# Mutational analysis of a minibinder against a Nitrobacter carrier domain-containing protein

The binder covered a largely helical surface of the Nitrobacter carrier domain-containing protein, where exposed phenylalanine, valine and leucine side chains were bordered by acidic residues and loops. Every statement about binding here was derived from computed structures, and neither the structures nor the outcomes were measured.

Target sequence: MKDASKSEVELASLILGYLCEAAPDQAASLTVDAKILDVIDSFSFVEMFGFIEAERGAAIDLSKAGPQDLETVQSFARFLSRI

Starting binder sequence: RRLSRRKLRLIARLLELFHRAFEEGLREDDPEARGFRRLARRLLRIVREHPDDEGFEERIRDLLDELRRQAEGFSPDPFFLIELMEALLRRMLR

Backbone model:
């Protein structure tokens, strides 16, 4: 496995993939503009963090997050690409 | 009505995630950091003492009431994390 950092596009794809599996009834409407907590509940949101950490090979450092960084798939992917 | 053991474990994981973020993001000499550190220690204590106890949900609810009271006294800080954590916890406890 490469341990190089993932791009924003790759991270967005991972997040969208998780959302599609966690909320298959909404999968057809999901884009990178989707608001994550409108798609899944808070329990799935916490599970998503574990999934993303495993795919990144690194913990997610929320101390660097701003108010909008966890709002949408795109903003979260962009945040993850910077850390 | 009562949360399953799986959901209680996920609440505990959420609190641990935010506790770590508070510890890593807080400067020792920041006056607002002292309030956050006390809050973070209380959160972690609740998680670690009785994660499987039926009283866990009530203790978390009491903590959310305390978070609301403390948040009313906060000016904006460098971390929005208390507001995000509170919102997530309230959704998990509905």
């Amino acid at each position: 496995m490469k341990d190089a950092s993932k791009s924003e596009v790759e991270l967005a794809s991972l997040i969208l993939g998780y959302l599609c599996e966690a909320a298959p009834d909404q999968a057809a409407s999901l884009t990178v503009d989707a608001k994550i907590l409108d798609v899944i509940d808070s329990f799935s949101f916490v599970e998503m963090f574990g999934f993303i950490e495993a795919e990144r090979g690194a913990a997610i450092d929320l101390s660097k997050a701003g108010p909008q960084d966890l709002e949408t798939v795109q903003s979260f992917a962009r945040f993850l690409s910077r850390i | 009505r009562r949360l399953s053991r799986r959901k209680l474990r996920l609440i505990a994981r959420l609190l641990e995630l935010f506790h770590r973020a508070f510890e890593e993001g807080l400067r020792e000499d920041d006056p607002e950091a002292r309030g956050f550190r006390r809050l973070a220690r209380r959160l972690l204590r609740i998680v670690r003492e009785h994660p499987d106890d039926e009283g866990f949900e009530e203790r978390i609810r009491d903590l959310l009431d305390e978070l609301r009271r403390q948040a009313e006294g906060f000016s904006p800080d460098p971390f929005f994390l208390i507001e995000l954590m509170e919102a997530l916890l309230r959704r998990m406890l509905r």

The 94-residue binder used helices 1 and 4 to engage the target. Helix 1 ran across target Phe43, Val46, Phe49 and Leu62, passing the acidic Glu47, Glu53 and Asp61. Helix 4 covered target Leu37, Ser42, Phe45 and the loop from Ala65 to Pro67. Each mutant was built on the best design so far and compared with it, and its mutations were carried forward only where stated.

## Helix 1 and the edges of the site

The first mutant changed binder Lys7 to Met, Leu10 to Ile and Arg13 to Val. Lys7 had rested against target Phe43, Leu10 against Phe43 and Glu47, and Arg13 against Val46. Together the mutations hurt predicted binding greatly. No reliable bound arrangement emerged. The β-branched Ile and Val may have suited helix 1 poorly, but no single mutation could be blamed.

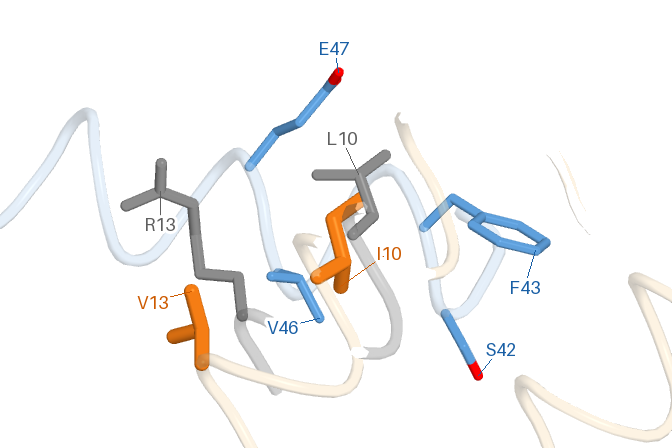
Leu10 to Ile and Arg13 to Val, overlaid on the earlier pose, with old side chains in gray, new ones in orange, and target Ser42, Phe43, Val46 and Glu47 in blue. Throughout, dashed lines are the polar contacts of just the one model drawn; the text follows the consensus of the predictions, so the two can differ.

Binder Arg20 to Asn was paired with Leu84 to Ile. Arg20, in helix 1, had formed a salt bridge with target Glu53, while Leu84, in helix 4, had grazed target Leu70. The mutant was classified as affinity-reducing in the prediction. Its placement was uncertain. A short, neutral Asn cannot form the salt bridge, which may have contributed.

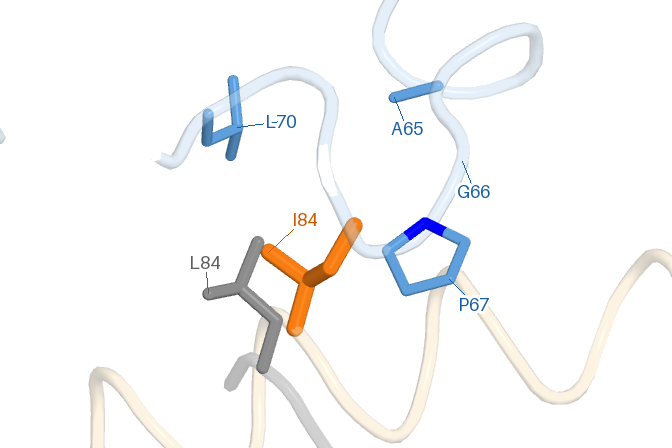
Leu84 to Ile, with target Ala65, Gly66, Pro67 and Leu70.

Asp77 to Lys reversed the charge of a binder loop residue that had no persistent target contact. For this variant, the interface was predicted to bind better, and Lys77 was carried forward. The lysine only brushed target Ser63 and Lys64, so direct contacts explained little. A more positive binder may have better complemented the acidic target.

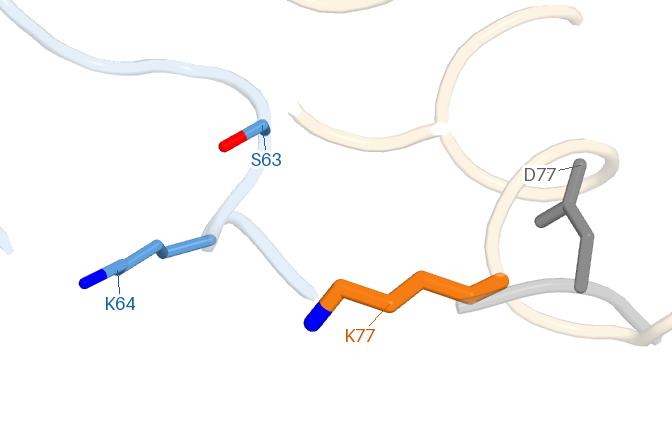
Asp77 to Lys, with the old binder overlaid on the new pose beside target Ser63 and Lys64.

The next mutant combined binder Leu10 to Ile, Glu24 to Asp and Leu81 to Tyr. Leu10 had contacted target Phe43, Val46 and Glu47, Glu24 had sat near the like-charged Asp61, and Leu81 had skimmed Leu62, Ser63 and Ala65. The computed effect on binding was strongly unfavorable. The complex could not be modelled with confidence. Asp kept the negative charge, while Ile or the bulkier Tyr may have disturbed the hydrophobic fit.

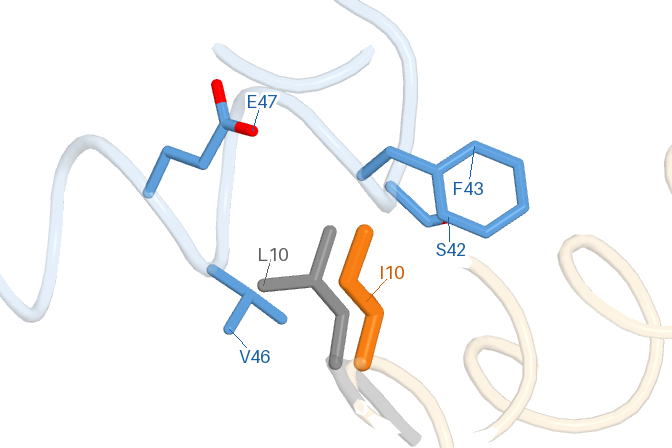
Leu10 to Ile, with target Ser42, Phe43, Val46 and Glu47.

Binder Arg13, which lay against target Val46, was changed to Leu on its own. This hurt predicted binding severely. No dependable pose was found. Although Val46 is nonpolar, a more hydrophobic partner was evidently not enough, and the reach or positive charge of Arg may have mattered.

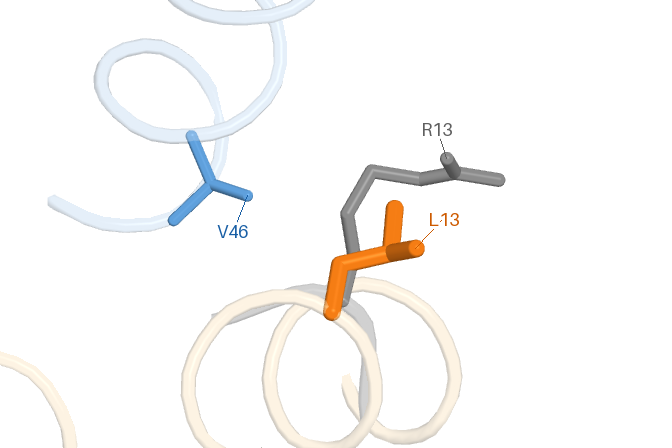
Arg13 to Leu, overlaid on the earlier pose beside target Val46.

## The target's exposed phenylalanines

Binder Leu17 to Phe was combined with Leu88 to Met. Leu17 had touched target Phe49, and Leu88 had touched Leu37 and Phe45. The prediction classed the pair as affinity-reducing. Phe17 contacted target Phe49 and Glu53, but Met88 kept only Phe45, and binder Met92 lost its contact with target Val46. Looser packing along helix 4 was a possible cause, although the mutations were not separated.

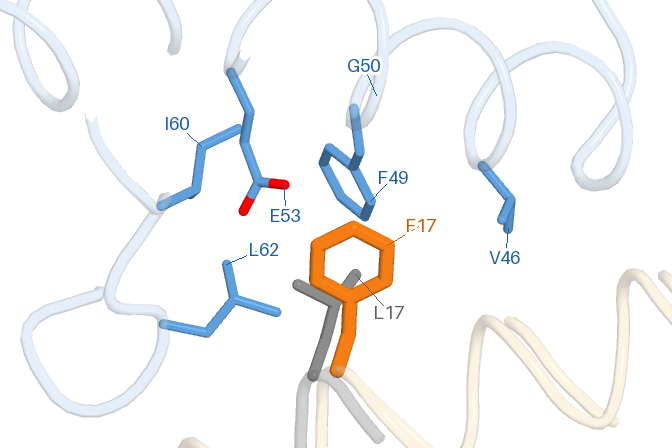
Leu17 to Phe, with target Val46, Phe49, Glu53 and Leu62.

Binder Leu17 to Tyr altered the same neighbor of target Phe49, with no other mutation. The modelled interface bound better, and Tyr17 was retained. Its ring lay against target Phe49 and Glu53, and it formed a hydrogen bond to Glu53. Tyrosine probably suited this boundary between nonpolar and acidic surface because it offers both an aromatic face and a hydroxyl donor.

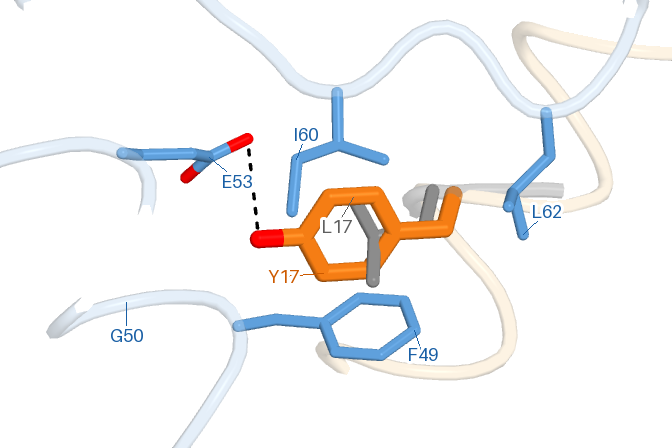
Leu17 to Tyr, with target Phe49, Gly50, Glu53, Ile60 and Leu62.

Binder Lys7 to Gln and Leu14 to Gly replaced helix 1 residues that touched target Phe43 and Val46, respectively. The predicted effect on binding was strongly unfavorable. The binder had no well-defined position on the target. Glycine removes side-chain packing and tends to loosen helices, a cost that this particular design may have been unable to absorb.

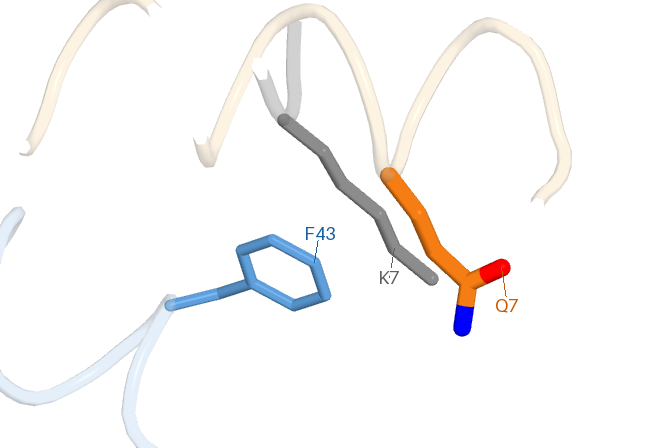
Lys7 to Gln, with target Phe43.

Binder Leu88, then in contact with target Phe45, was changed to Ile. This neither helped nor hurt predicted binding appreciably, and Leu88 stayed. Ile88 still met Phe45, while binder Arg91 gained contact with target Leu37 and lost a hydrogen bond to Ser42. The isomers appeared to fill this hydrophobic site about equally well.

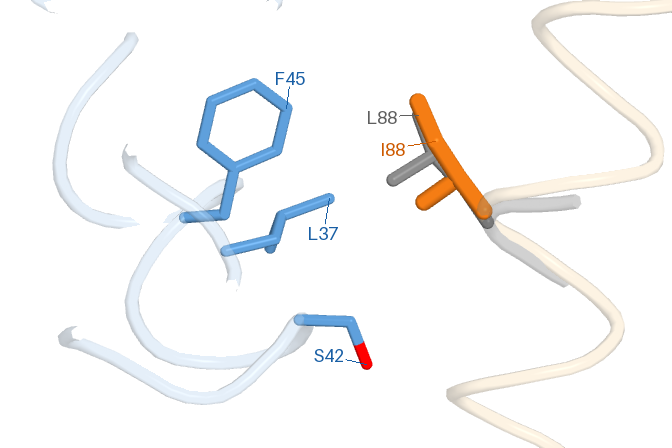
Leu88 to Ile, with target Leu37, Ser42 and Phe45.

## The polar rim and helix 2

Binder Glu24 to Lys, Ala40 to Met and Ala87 to Lys were introduced together. Glu24 had been close to target Asp61, and neither alanine had made a lasting target contact. The mutant was predicted to be affinity-enhancing, and all three mutations were carried forward. Lys24 formed a salt bridge with Asp61 and touched target Ser63, Lys87 grazed target Leu37, and Met40, in helix 2, stayed out of the interface. Binder Leu88 also gained a backbone hydrogen bond to target Ser42, and binder Arg91 gained contact with Leu37. Turning repulsion into attraction at Asp61 was a plausible explanation, but no mutant isolated it.

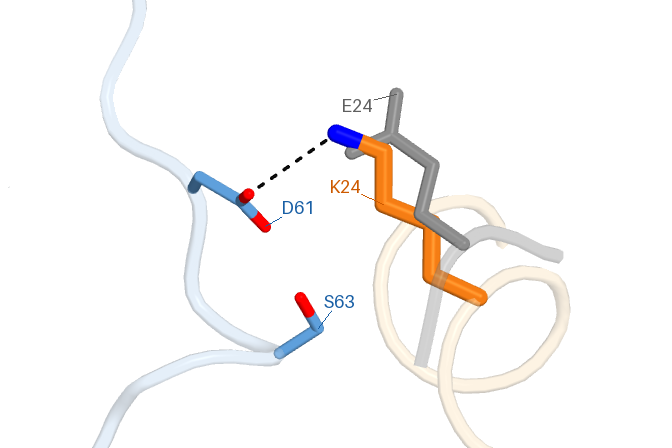
Glu24 to Lys, with target Asp61 and Ser63.

In helix 4, binder Leu81 to Phe was paired with Arg91 to Met. Leu81 had lightly touched target Leu62 and Ala65. Arg91 had lain against target Leu37, hydrogen bonding to its backbone and to Ser42. This variant was predicted to bind far worse. No trustworthy complex was obtained. Met cannot replace the hydrogen bond donors of Arg, and an aromatic ring at position 81 may also have crowded the interface.

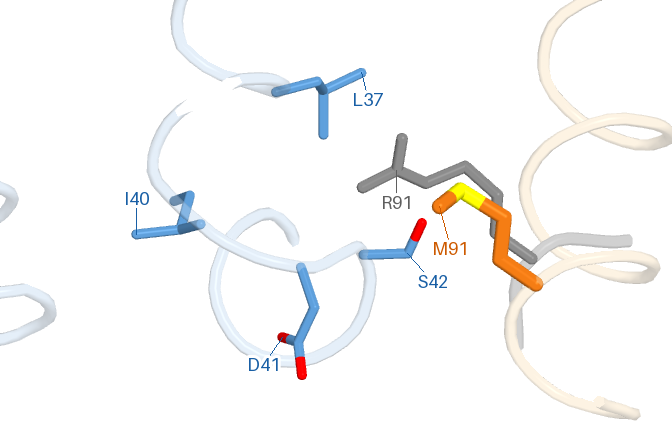
Arg91 to Met, overlaid on the earlier pose beside target Leu37, Ile40, Asp41 and Ser42.

Gly35 to Glu affected a position in binder helix 2 with no stable target contact. Its computed effect on binding was neutral, and it was not kept. Glu35 did not engage the target either, which probably explained the tolerance.

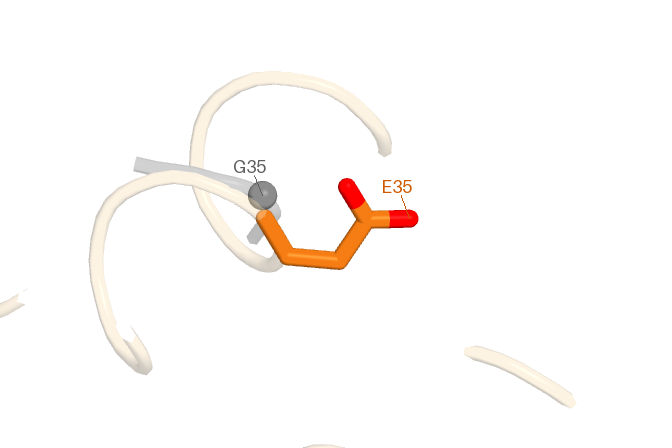
Gly35 to Glu, with no target residue near enough to be shown.

## The central hydrophobic face and the supporting scaffold

Binder Tyr17 to His was combined with Phe80 to Tyr. Tyr17 had contacted target Phe49 and Glu53, hydrogen bonding to the latter, and Phe80 had covered target Ala65, Gly66 and Pro67. The pair hurt predicted binding greatly. His17 kept the Phe49 contact and the hydrogen bond but lost the packing against Glu53. Tyr80 lost Ala65, and binder Lys24 lost target Ser63. A hydrogen bond apparently could not make up for poorer packing, whichever mutation was responsible.

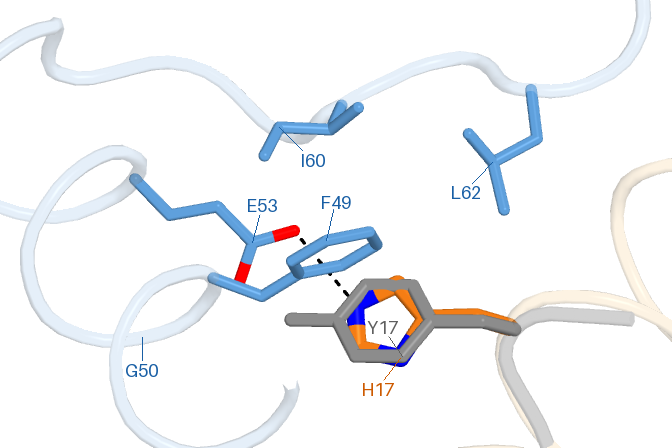
Tyr17 to His, with target Phe49, Gly50, Glu53, Ile60 and Leu62.

Binder Ile11 to Thr, Leu14 to Phe and Phe18 to Tyr changed successive turns of helix 1, which had touched target Phe43, Val46 and Leu62, respectively. The computed classification was strongly affinity-reducing. The binding mode was unresolved. Added hydroxyls on a nonpolar face, or extra bulk at position 14, could have been responsible.

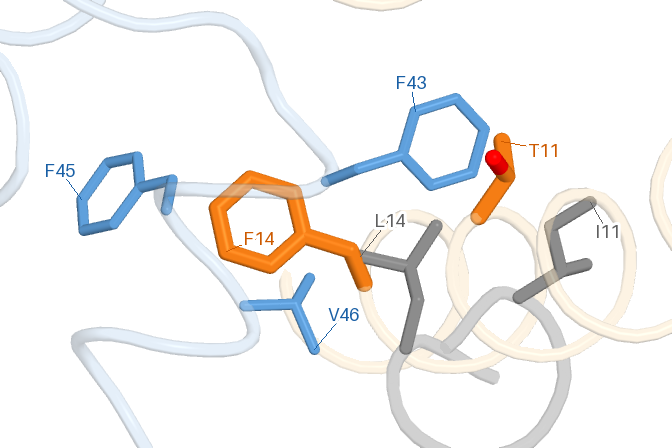
Leu14 to Phe and Ile11 to Thr, with target Phe43, Phe45 and Val46.

Binder Lys7 to Gln and Leu14 to Gly were tested again, now in the design carrying Lys24, Met40 and Lys87. Lys7 still touched target Phe43, and Leu14 still touched Val46. The interface was predicted to bind better, and both mutations were retained. Gln7 kept the Phe43 contact, whereas Gly14 scarcely reached Val46, so the contacts did not explain the gain. The intervening mutations may have anchored the binder well enough to accommodate a pair that had earlier been strongly disfavored.

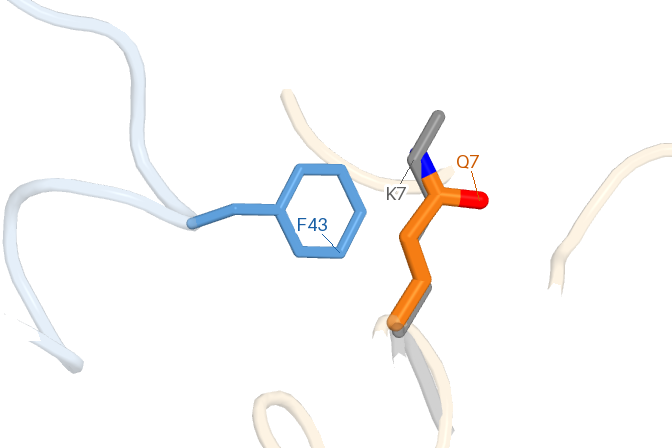
Lys7 to Gln, with target Phe43.

Binder Tyr17 to Arg replaced the ring that lay against target Phe49 and Glu53 and hydrogen bonded to Glu53. The predicted effect on binding was strongly unfavorable. Arg17 still touched Phe49 and formed a salt bridge with Glu53, but it no longer packed against that residue, and binder Phe18 lost contact with target Leu62. The shape of tyrosine seemed to matter more here than charge pairing.

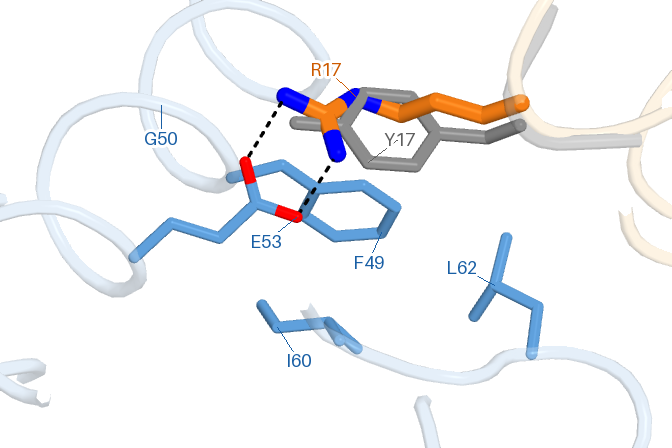
Tyr17 to Arg, with target Phe49, Gly50, Glu53, Ile60 and Leu62.

Binder Phe36, a helix 2 residue without sustained target contact, was changed to His. The mutation hurt predicted binding severely. The binder could not be placed reliably, and no direct contact accounted for the loss. Phe36 may have supported the binder's hydrophobic core, where the more polar His would fit poorly.

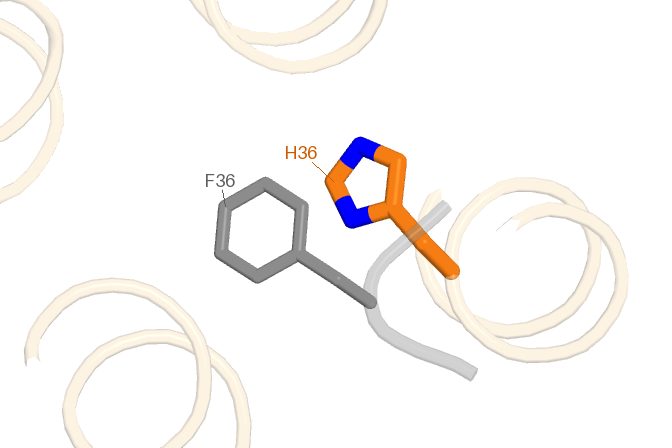
Phe36 to His, with no target residue near enough to be shown.

Gly25 to Ala altered a position in binder helix 1 that had no regular contact with the target. It was classified as affinity-neutral in the prediction and was not kept. Ala25 also stayed out of the interface, and any helix stabilization from alanine was apparently too small to matter.

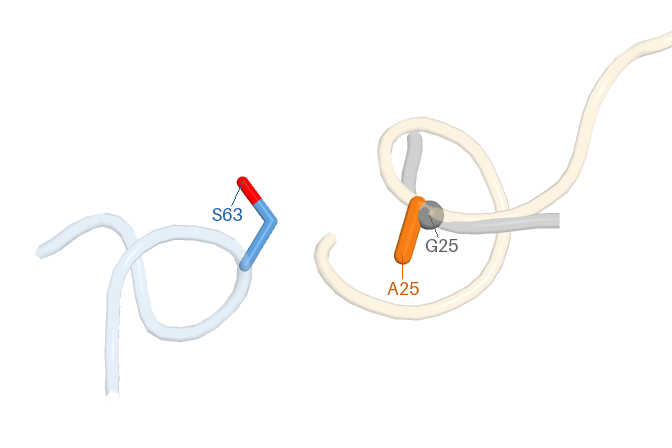
Gly25 to Ala, with target Ser63.

Binder Phe18 to Leu reduced the size of a side chain that rested on target Leu62. This variant was predicted to bind far worse. No convincing bound pose remained. Because Leu is also hydrophobic, the result suggested that the size or flat shape of the ring was needed.

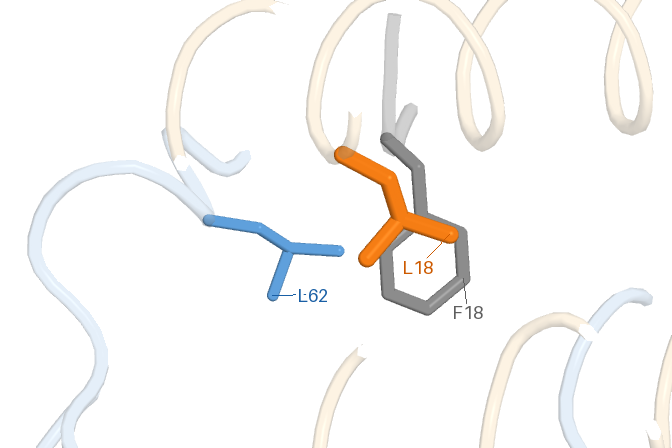
Phe18 to Leu, with target Leu62.

## The interface as a whole

The best design overall carried Lys7 to Gln, Leu14 to Gly, Leu17 to Tyr, Glu24 to Lys, Ala40 to Met, Asp77 to Lys and Ala87 to Lys. It was predicted to bind far better than the starting design, and its interface was modelled with confidence.

Final binder sequence: RRLSRRQLRLIARGLEYFHRAFEKGLREDDPEARGFRRLMRRLLRIVREHPDDEGFEERIRDLLDELRRQAEGFSPKPFFLIELMEKLLRRMLR

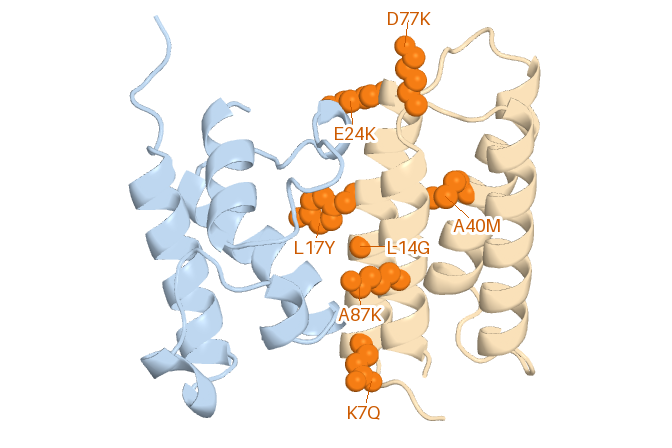
The final complex, with the target in pale blue, the binder in pale orange and side chains that differ from the start as orange spheres.

The predictions favored close nonpolar packing across the center of the site. In binder helix 1, Leu10 and Ile11 joined Gln7 over target Phe43, Tyr17 bridged target Phe49 and Glu53, and Phe18 and Ala21 met target Leu62. In helix 4, Phe80 covered the target loop around Gly66, Leu81 met target Leu62, and Met92 met target Ser42 and Phe43. Either Leu or Ile served at binder position 88 against target Phe45.

Around the rim, the favored designs carried positive side chains. Binder Arg6 paired with target Glu47, binder Lys24 paired with target Asp61, and binder Arg91 hydrogen bonded to target Ser42 and the backbone of Leu37 and Ile40. Lys was also preferred to Asp at binder position 77.

The clearest mutations to avoid, each predicted to be very costly on its own, were binder Arg13 to Leu, Tyr17 to Arg, Phe18 to Leu and, away from the interface, Phe36 to His. Gln7 with Gly14 was favored only once Lys24, Met40 and Lys87 were present, so the predictions did not support transferring that pair to another background without re-evaluation.